Mutations in a minibinder against a Psychromonas N-acetyltransferase

Target, an N-acetyltransferase from Psychromonas: MLQLLKAKAYELKKLADFYAVCGYGGTFNSDDTVFYILQDNKLCAVVRIASEQGIPVLRGMQVLPHLRGQHIGKELLKYMMSKLSPNQLPCYCLPHSHLINFYGEAGFVIAEPSNTPEFLIKRKQSYLQQGLKIELMVKN

Starting minibinder: MLSEEEKRRLARELIARMRSLKGEELQRFFADQLDLIYEVMTEEEKREFMREYRKKIPPSKDNP

The two are predicted to dock like this:
Amino acid sequence: MLQLLKAKAYELKKLADFYAVCGYGGTFNSDDTVFYILQDNKLCAVVRIASEQGIPVLRGMQVLPHLRGQHIGKELLKYMMSKLSPNQLPCYCLPHSHLINFYGEAGFVIAEPSNTPEFLIKRKQSYLQQGLKIELMVKN
Amino acid sequence: MLSEEEKRRLARELIARMRSLKGEELQRFFADQLDLIYEVMTEEEKREFMREYRKKIPPSKDNP
């Protein structure tokens, strides 16, 4: 049974340790909005919305490795999108190119450069210069 | 309700078990025991656990 939840402040330390479970080097700032899934009362997936220069940016979608391919990440993304407040839109993400369809199913589209904050455009350029295949997407 | 003596014993057992595991089996163990770790371990014991865990499961960089 999946439970989809929005994190309270006192849960963030344990949720950050879940990133360590997954081998992911991210963490949380106090202003982050964090969502997670319990499967049979056990933590199995986490994601966050960071505020970067006042801009909402989706980061840190992590699902336990042995549970990947079971649509858990899709359910978490759908839940998070249903819970955003109006001031958390537009929301951006910079996924690897092979994940475009995953985020597209949640309403993200390729961001128009003319309507996109400059720091995110530069971040994508930096990743491309490192040889990564990264796309910049937005949900309005 | 767990006594302090029981908590110290459980913490030692959790650390010993973590040391005996690797890879995906270790990740599953940590996930399964995360609530118990937070219930029974002192902050020093959690730091020891995490220090050794990260040697076995090194963190990647943050996603783009």

All structures and effects described here were predicted by computer, and none was checked by experiment.

1. The first mutant, p.Tyr53Phe + p.Pro64Ile, was built on the starting design. Binder Tyr53, in helix 3, had lain against target Ala20 and Val21 and hydrogen-bonded to the Val21 backbone, while the terminal Pro64 had touched target Ile134. Predicted binding was much stronger, and this mutant became the template, the best design so far and the basis for further mutations. Phe53 kept the packing without the hydrogen bond. Ile64 nestled against target His96, Tyr127 and Ile134, and its backbone bonded to Tyr24 and Gly60. Better anchoring of the tail was a plausible cause, although the two mutations were not separated.

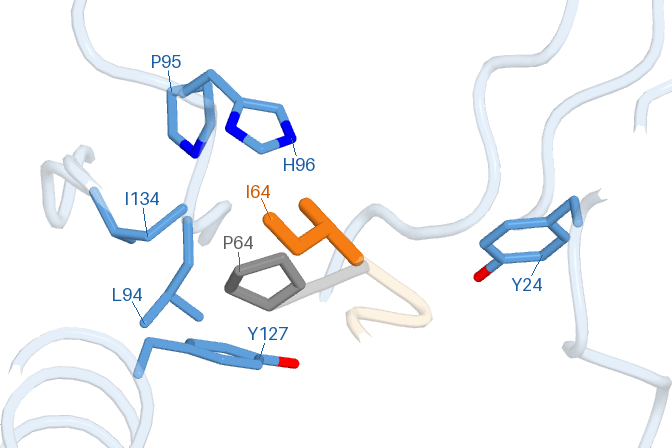
Binder mutation p.Pro64Ile, with the old side chain gray, the new one orange, and target residues including Tyr24, His96, Tyr127 and Ile134 blue. In every panel, a dashed line is a polar contact in that particular model; the text counts only contacts that most of the models share.

2. In p.Leu34Phe, the mutated residue was a helix 2 leucine that had packed only on target Lys14. Predicted binding grew stronger, and the mutation was carried forward. The ring reached target Lys14, Asp17, Phe18, Val21 and Leu43, probably filling a largely nonpolar hollow that leucine had left partly empty. Nearby, binder Asp32 gained a hydrogen bond to target His66.

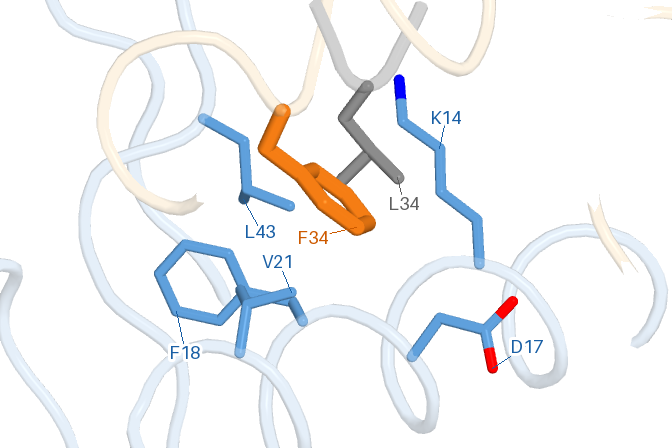
Binder p.Leu34Phe with target Lys14, Asp17, Phe18, Val21 and Leu43.

3. Next came p.Gln27Met + p.Asp62Glu. In helix 2, binder Gln27 had hydrogen-bonded to the backbone of target Val21 and Cys22; in the tail, Asp62 had grazed target His96 and Leu132. The pair gave much weaker predicted binding and was dropped. Glu62 packed on Leu132, but Met27 made only faint contact, and binder Asp32 and Asp35 lost hydrogen bonds. Methionine cannot replace an amide's hydrogen bonding, which may have loosened helix 2.

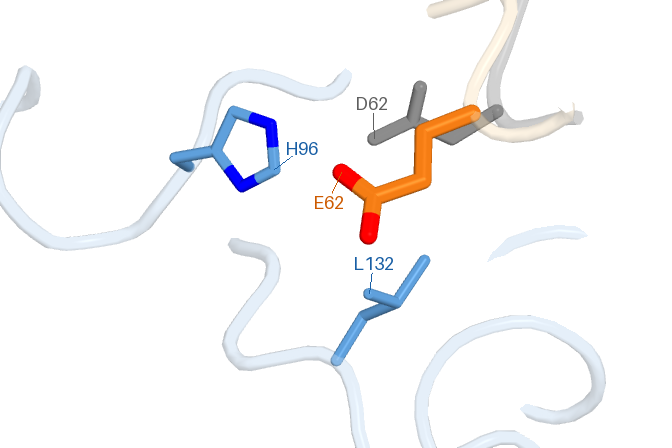
Binder p.Asp62Glu beside target His96 and Leu132.

4. Mutant p.Met50Lys + p.Pro59Gln altered a helix 3 methionine that had rested on target Asp17 and Val21, and a tail proline that had rested on target Gly25. Predicted binding was far weaker than the template's. Lys50 formed a salt bridge with Asp17 and touched Ala20 but left Val21, and Gln59 only brushed target Gly23. The new charge pair apparently could not repay the lost nonpolar contact, the lost rigidity of proline, or both.

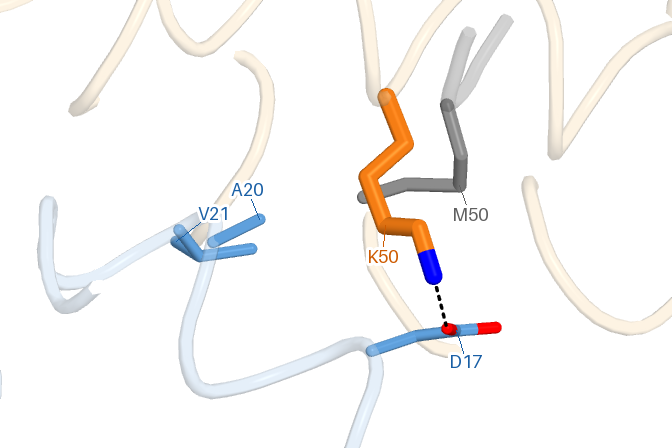
Binder p.Met50Lys with target Asp17, Ala20 and Val21.

5. Before p.Arg54Tyr + p.Ser60Asp, binder Arg54 in helix 3 had formed a salt bridge with target Asp17, and Ser60 in the tail had bonded backbone to backbone with target Gly23. The result was much weaker predicted binding. Tyr54 packed on target Ala20, and Asp60 added a backbone bond to Gly25, while binder Gln27, Asp32 and Asp35 each lost contact with a partner. The contacts did not reveal which mutation was responsible.

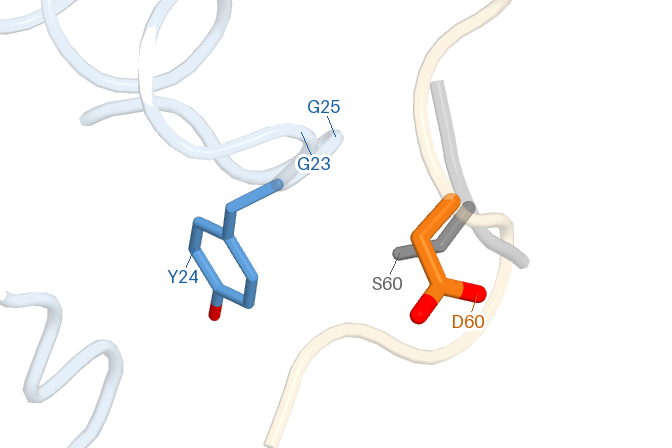
Binder p.Ser60Asp beside target Gly23, Tyr24 and Gly25.

6. The single mutation p.Gln27Phe replaced the binder amide that had bonded to the backbone of target Val21 and Cys22. Predicted binding became much weaker. Phe27 packed on target Val21 and Gly23 without those bonds, and binder Asp32 and Asp35 lost theirs too. Together with the methionine mutant, this suggested that the exposed target backbone here needed a polar partner more than a nonpolar cover.

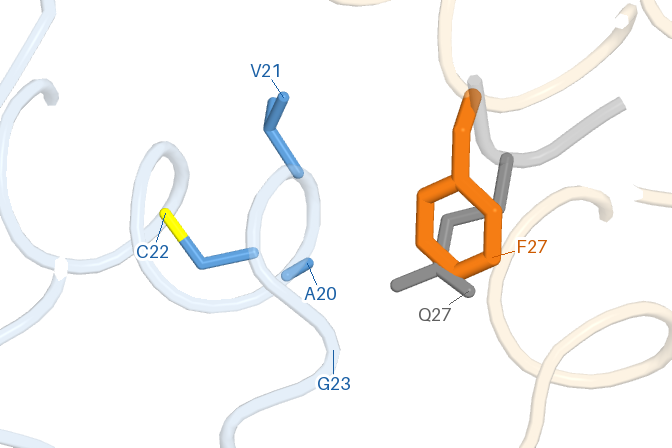
Binder p.Gln27Phe with target Ala20, Val21, Cys22 and Gly23.

7. With p.Ile64Gln, attention moved to the binder's last residue, which had packed on target His96, Tyr127 and Ile134 and bonded through its backbone to Tyr24 and Gly60. Predicted binding fell far below that of the template. Gln64 retained the backbone bonds but none of the packing. This isolated the side chain's role and implied that the site rewarded hydrophobic bulk, which backbone bonds alone could not replace.

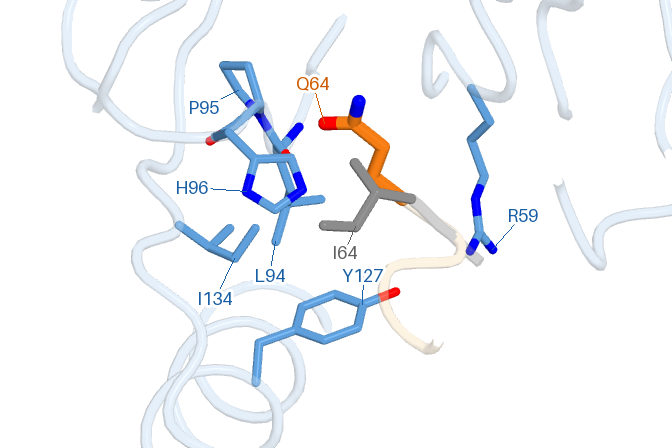
Binder p.Ile64Gln with target residues including His96, Tyr127 and Ile134.

8. Mutant p.Met50Tyr + p.Pro59Lys again changed the binder methionine on target Asp17 and Val21 and the proline on target Gly25. Much weaker binding was predicted. The binder shifted on the target, with Tyr50 touching Asp17 and Ala20 instead of Val21, and Lys59 scarcely reaching Gly23. The rigid ring may have fitted poorly, but proline had been removed as well, so neither mutation could be blamed alone.

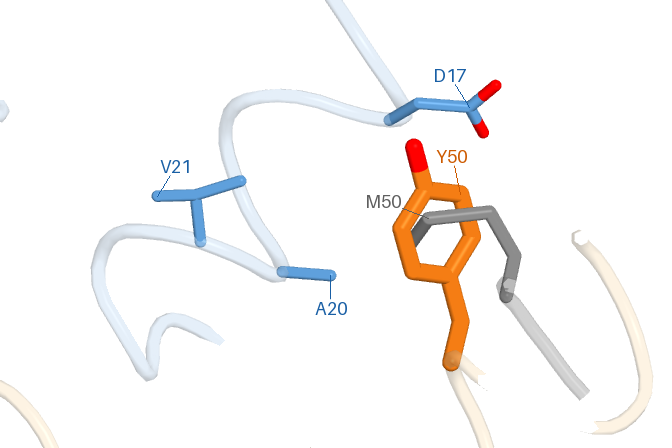
Binder p.Met50Tyr with target Asp17, Ala20 and Val21.

9. In p.Met50Leu + p.Asp62Asn, the old binder residues were Met50, packed on target Asp17 and Val21, and Asp62, lightly touching target His96 and Leu132. Predicted binding was weaker, so the template stayed. Asn62 packed on Leu132, whereas Leu50 held Asp17 but lost Val21. Leucine preserved the nonpolar character, and the smaller setback hinted that this helped, though methionine's reach may also have mattered.

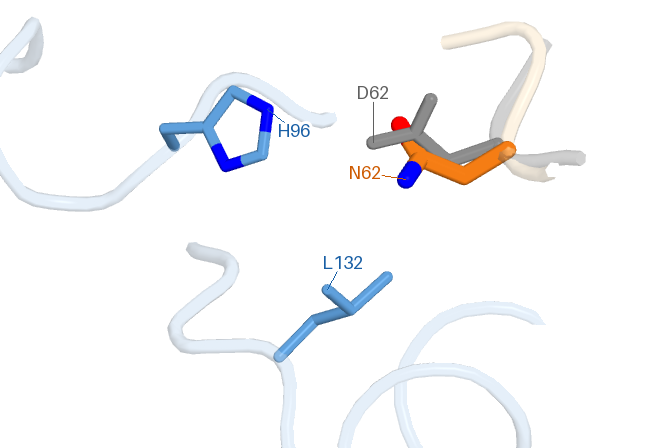
Binder p.Asp62Asn beside target His96 and Leu132.

10. The pair p.Phe53Lys + p.Arg54Trp changed helix 3 neighbors, one packed on target Val21 and the other salt-bridged to target Asp17. It made predicted binding much weaker. Lys53 found no stable partner, and although Trp54 reached Val21, the binder moved and its tail lost contacts with target Gly23 and Gly25. Putting a charge where a ring had covered valine was a likely cost.

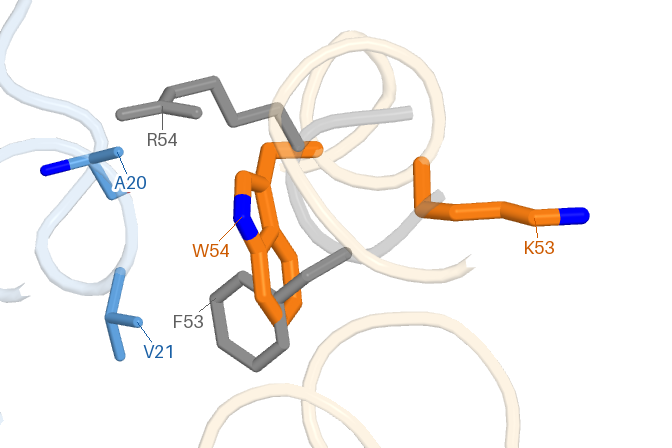
Binder p.Phe53Lys + p.Arg54Trp near target Ala20 and Val21, with the old binder laid onto the new pose.

11. For p.Asp32Glu + p.Met50Asn, the starting contacts were binder Asp32's hydrogen bond to target His66 and Met50's packing on target Asp17 and Val21. Predicted binding proved much weaker. Glu32 only grazed target Lys42, and Asn50 hydrogen-bonded to Asp17 but left Val21. Each replacement of Met50 had given up that valine, pointing to a useful hydrophobic contact, although each had come with a second mutation.

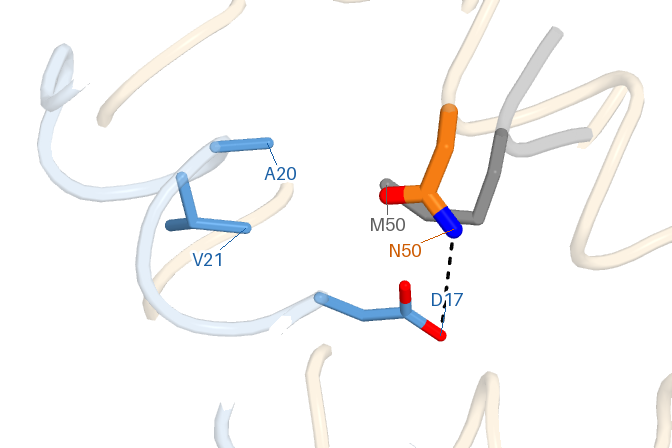
Binder p.Met50Asn with target Asp17, Ala20 and Val21.

12. Both binder residues changed in p.Ala31Ser + p.Phe53Met, one in helix 2 and one in helix 3, had packed on target Val21. The mutant was predicted to bind much more weakly. Met53 still touched Val21, but Ser31 lay against target Leu64, and binder Met50 slipped off the valine. A more polar residue at 31 and a more flexible one at 53 may have loosened this nonpolar cluster.

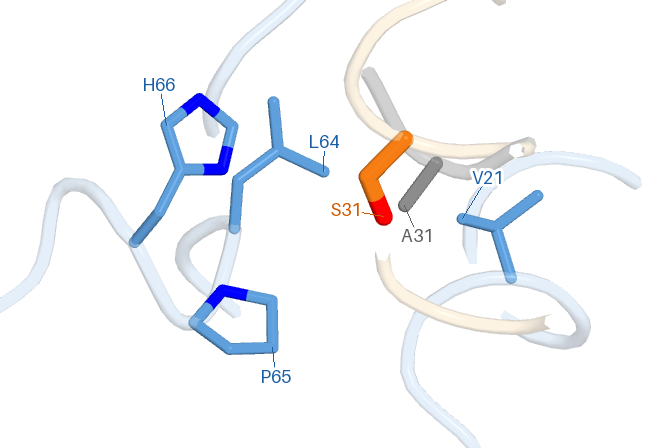
Binder p.Ala31Ser with target Val21, Leu64, Pro65 and His66.

13. Mutant p.Asp32Glu + p.Asp35Asn altered two helix 2 aspartates. Asp32 had hydrogen-bonded to target His66; Asp35 had formed a salt bridge with target Lys14, touched Lys42 and bonded to the Leu43 backbone. Predicted binding was stronger, and this became the new template. Glu32 packed on His66. Asn35 gave up the salt bridge but kept the backbone bond and packed on both Lys42 and Leu43. A neutral amide may have been easier to bury there than a carboxylate, though the pair's effects were not separated.

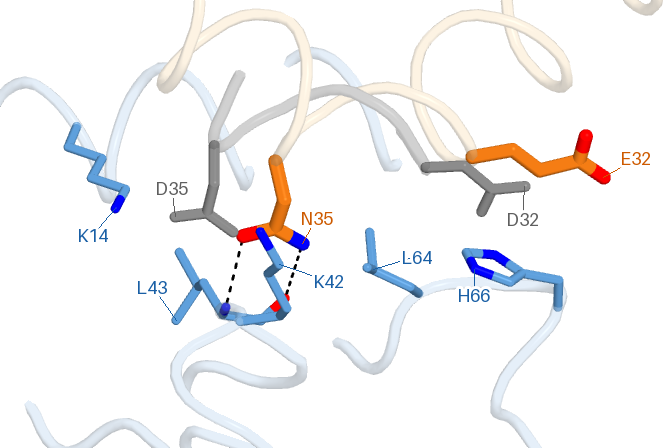
Binder p.Asp32Glu + p.Asp35Asn with target Lys14, Lys42, Leu43, Leu64 and His66.

14. In p.Tyr38Glu + p.Ser60Tyr, binder Tyr38 of helix 2 had packed on target Lys14 and Asp17 and hydrogen-bonded to the latter, while Ser60 had skimmed target Gly23 and Gly25. Weaker predicted binding followed. Glu38 still touched Lys14 but brought a negative charge close to Asp17, probably exchanging a hydrogen bond for repulsion. Tyr60 made no lasting contact, and binder Asn63 lost contacts with target Tyr24 and Gly25.

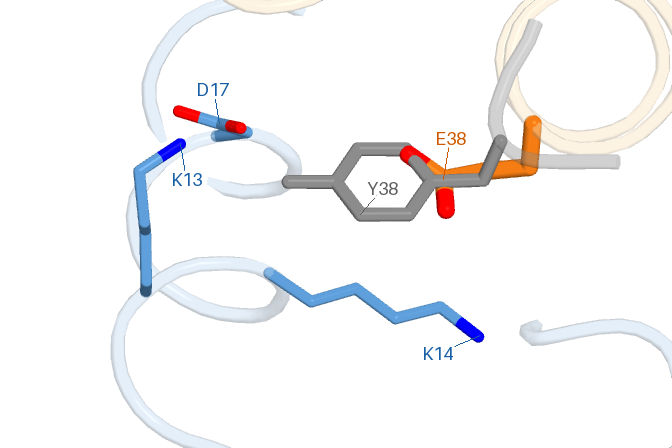
Binder p.Tyr38Glu with target Lys13, Lys14 and Asp17.

15. Mutant p.Phe34Leu + p.Asn35Glu replaced the binder ring lying among target Lys14, Asp17, Phe18, Val21 and Leu43, and the amide held against Lys42 and Leu43. Predicted binding weakened greatly. Leu34 touched only Lys14, and Glu35 formed a salt bridge with that lysine instead of bonding to Leu43. The loss agreed with mutant 2 and suggested that a charge pair was poor compensation for an underfilled hollow.

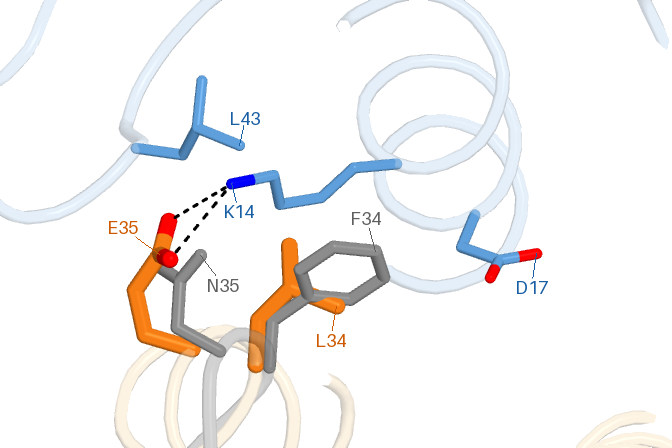
Binder p.Phe34Leu + p.Asn35Glu near target Lys14, Asp17 and Leu43, with the old binder laid onto the new pose.

16. The mutations p.Ala31Glu + p.Glu39Ile both lay in helix 2, where Ala31 had touched target Pro65 and Glu39 had had no regular target partner. Predicted binding was again much weaker. Ile39 stayed clear of the target, while Glu31 pressed on target Val21 and Pro65, and binder Glu32 left His66. The likelier cause was a larger, charged side chain in a tight nonpolar space.

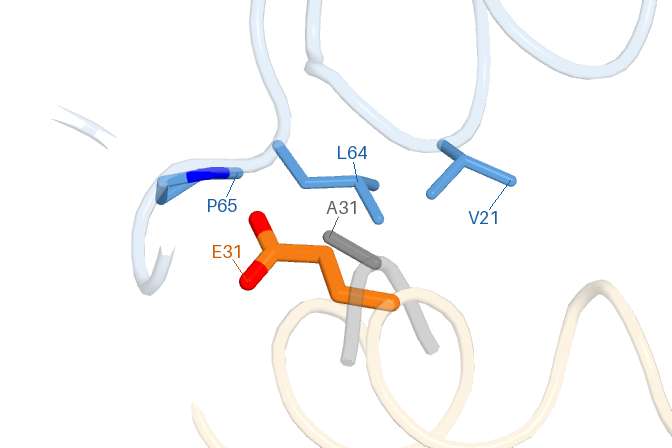
Binder p.Ala31Glu with target Val21, Leu64 and Pro65.

17. The mutation p.Glu32Gly removed the binder side chain that had packed on target His66. Predicted binding was essentially unchanged, and the template was kept. Gly32 hardly reached the histidine, so that contact seemed to contribute little. By inference, Asn35 was the more likely source of the gain in mutant 13.

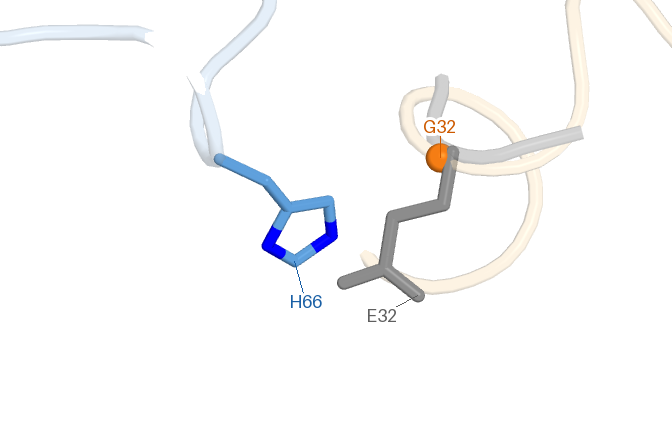
Binder p.Glu32Gly beside target His66.

18. In p.Arg54Gln, the old binder residue had supplied a salt bridge to target Asp17. Predicted binding stayed about the same, and the mutation was not adopted. Gln54 merely brushed target Ala20. The bridge appeared dispensable, perhaps because water competed for both charges. The losses in mutants 5 and 10 therefore probably came from the aromatic replacements or their accompanying mutations.

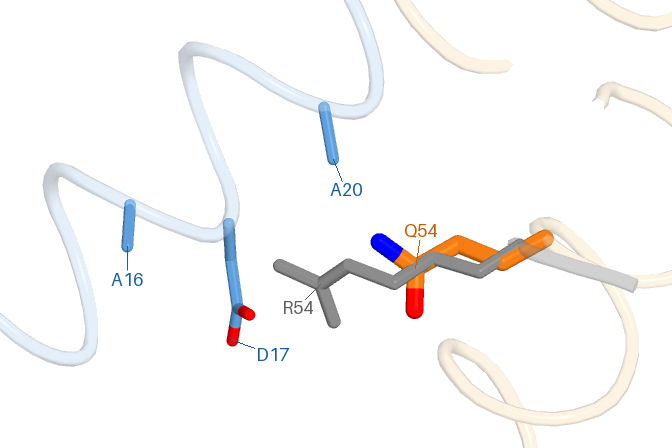
Binder p.Arg54Gln with target Ala16, Asp17 and Ala20.

19. In p.Phe30Pro + p.Phe34Tyr, binder Phe30 had lightly touched target Val21, and Phe34 had filled the hollow by target Phe18 and Leu43. The pair left predicted binding much weaker. Pro30 packed on Val21, and Tyr34 kept most of the ring's contacts while bonding to the target Lys14 backbone. These contacts did not explain the loss. Proline may have strained helix 2, or the hydroxyl may have been costly to bury.

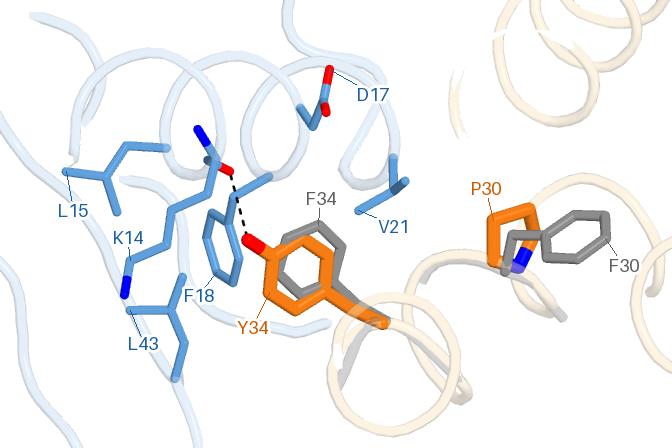
Binder p.Phe30Pro + p.Phe34Tyr with target residues including Lys14, Phe18, Val21 and Leu43.

The best design overall was mutant 13, which carried p.Asp32Glu + p.Leu34Phe + p.Asp35Asn + p.Tyr53Phe + p.Pro64Ile. Its interface was modelled with confidence, and its predicted binding was much stronger than that of the starting design.

Final minibinder: MLSEEEKRRLARELIARMRSLKGEELQRFFAEQFNLIYEVMTEEEKREFMREFRKKIPPSKDNI

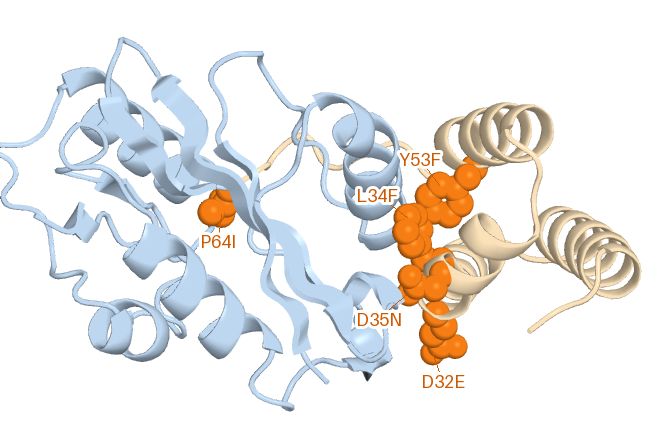
The final complex, with the target pale blue, the binder pale orange and the side chains that differ from the start as orange spheres.

For this target, the predictions favored two hydrophobic anchors, each supported by a single mutation. Binder Phe34 filled the hollow by target Phe18, Val21 and Leu43, and binder Ile64 lay against target His96, Tyr127 and Ile134. The tail was further held by hydrogen bonds from positions 63 and 64 to target Tyr24, Arg59 and Gly60.

Evidence for most other positions came from paired mutations and was less certain. It favored nonpolar Met50 and Phe53 over target Val21, a small Ala31 by target Pro65, and a proline at 59. The preferred polar residues were uncharged hydrogen-bond partners: Asn35 for the target Leu43 backbone, Tyr38 for target Asp17, and Gln27 near the backbone of target Val21 and Cys22, although its bonds varied between models. Binder positions 32 and 54 each gave up a contact at little predicted cost.

The predictions disfavored a smaller residue at 34, a polar one at 64 and a nonpolar one at 27. More tentatively, they argued against charges at 31, 50 or 53, an acid facing target Asp17, and proline within helix 2. No mutant that traded nonpolar packing for a new salt bridge was predicted to bind more strongly.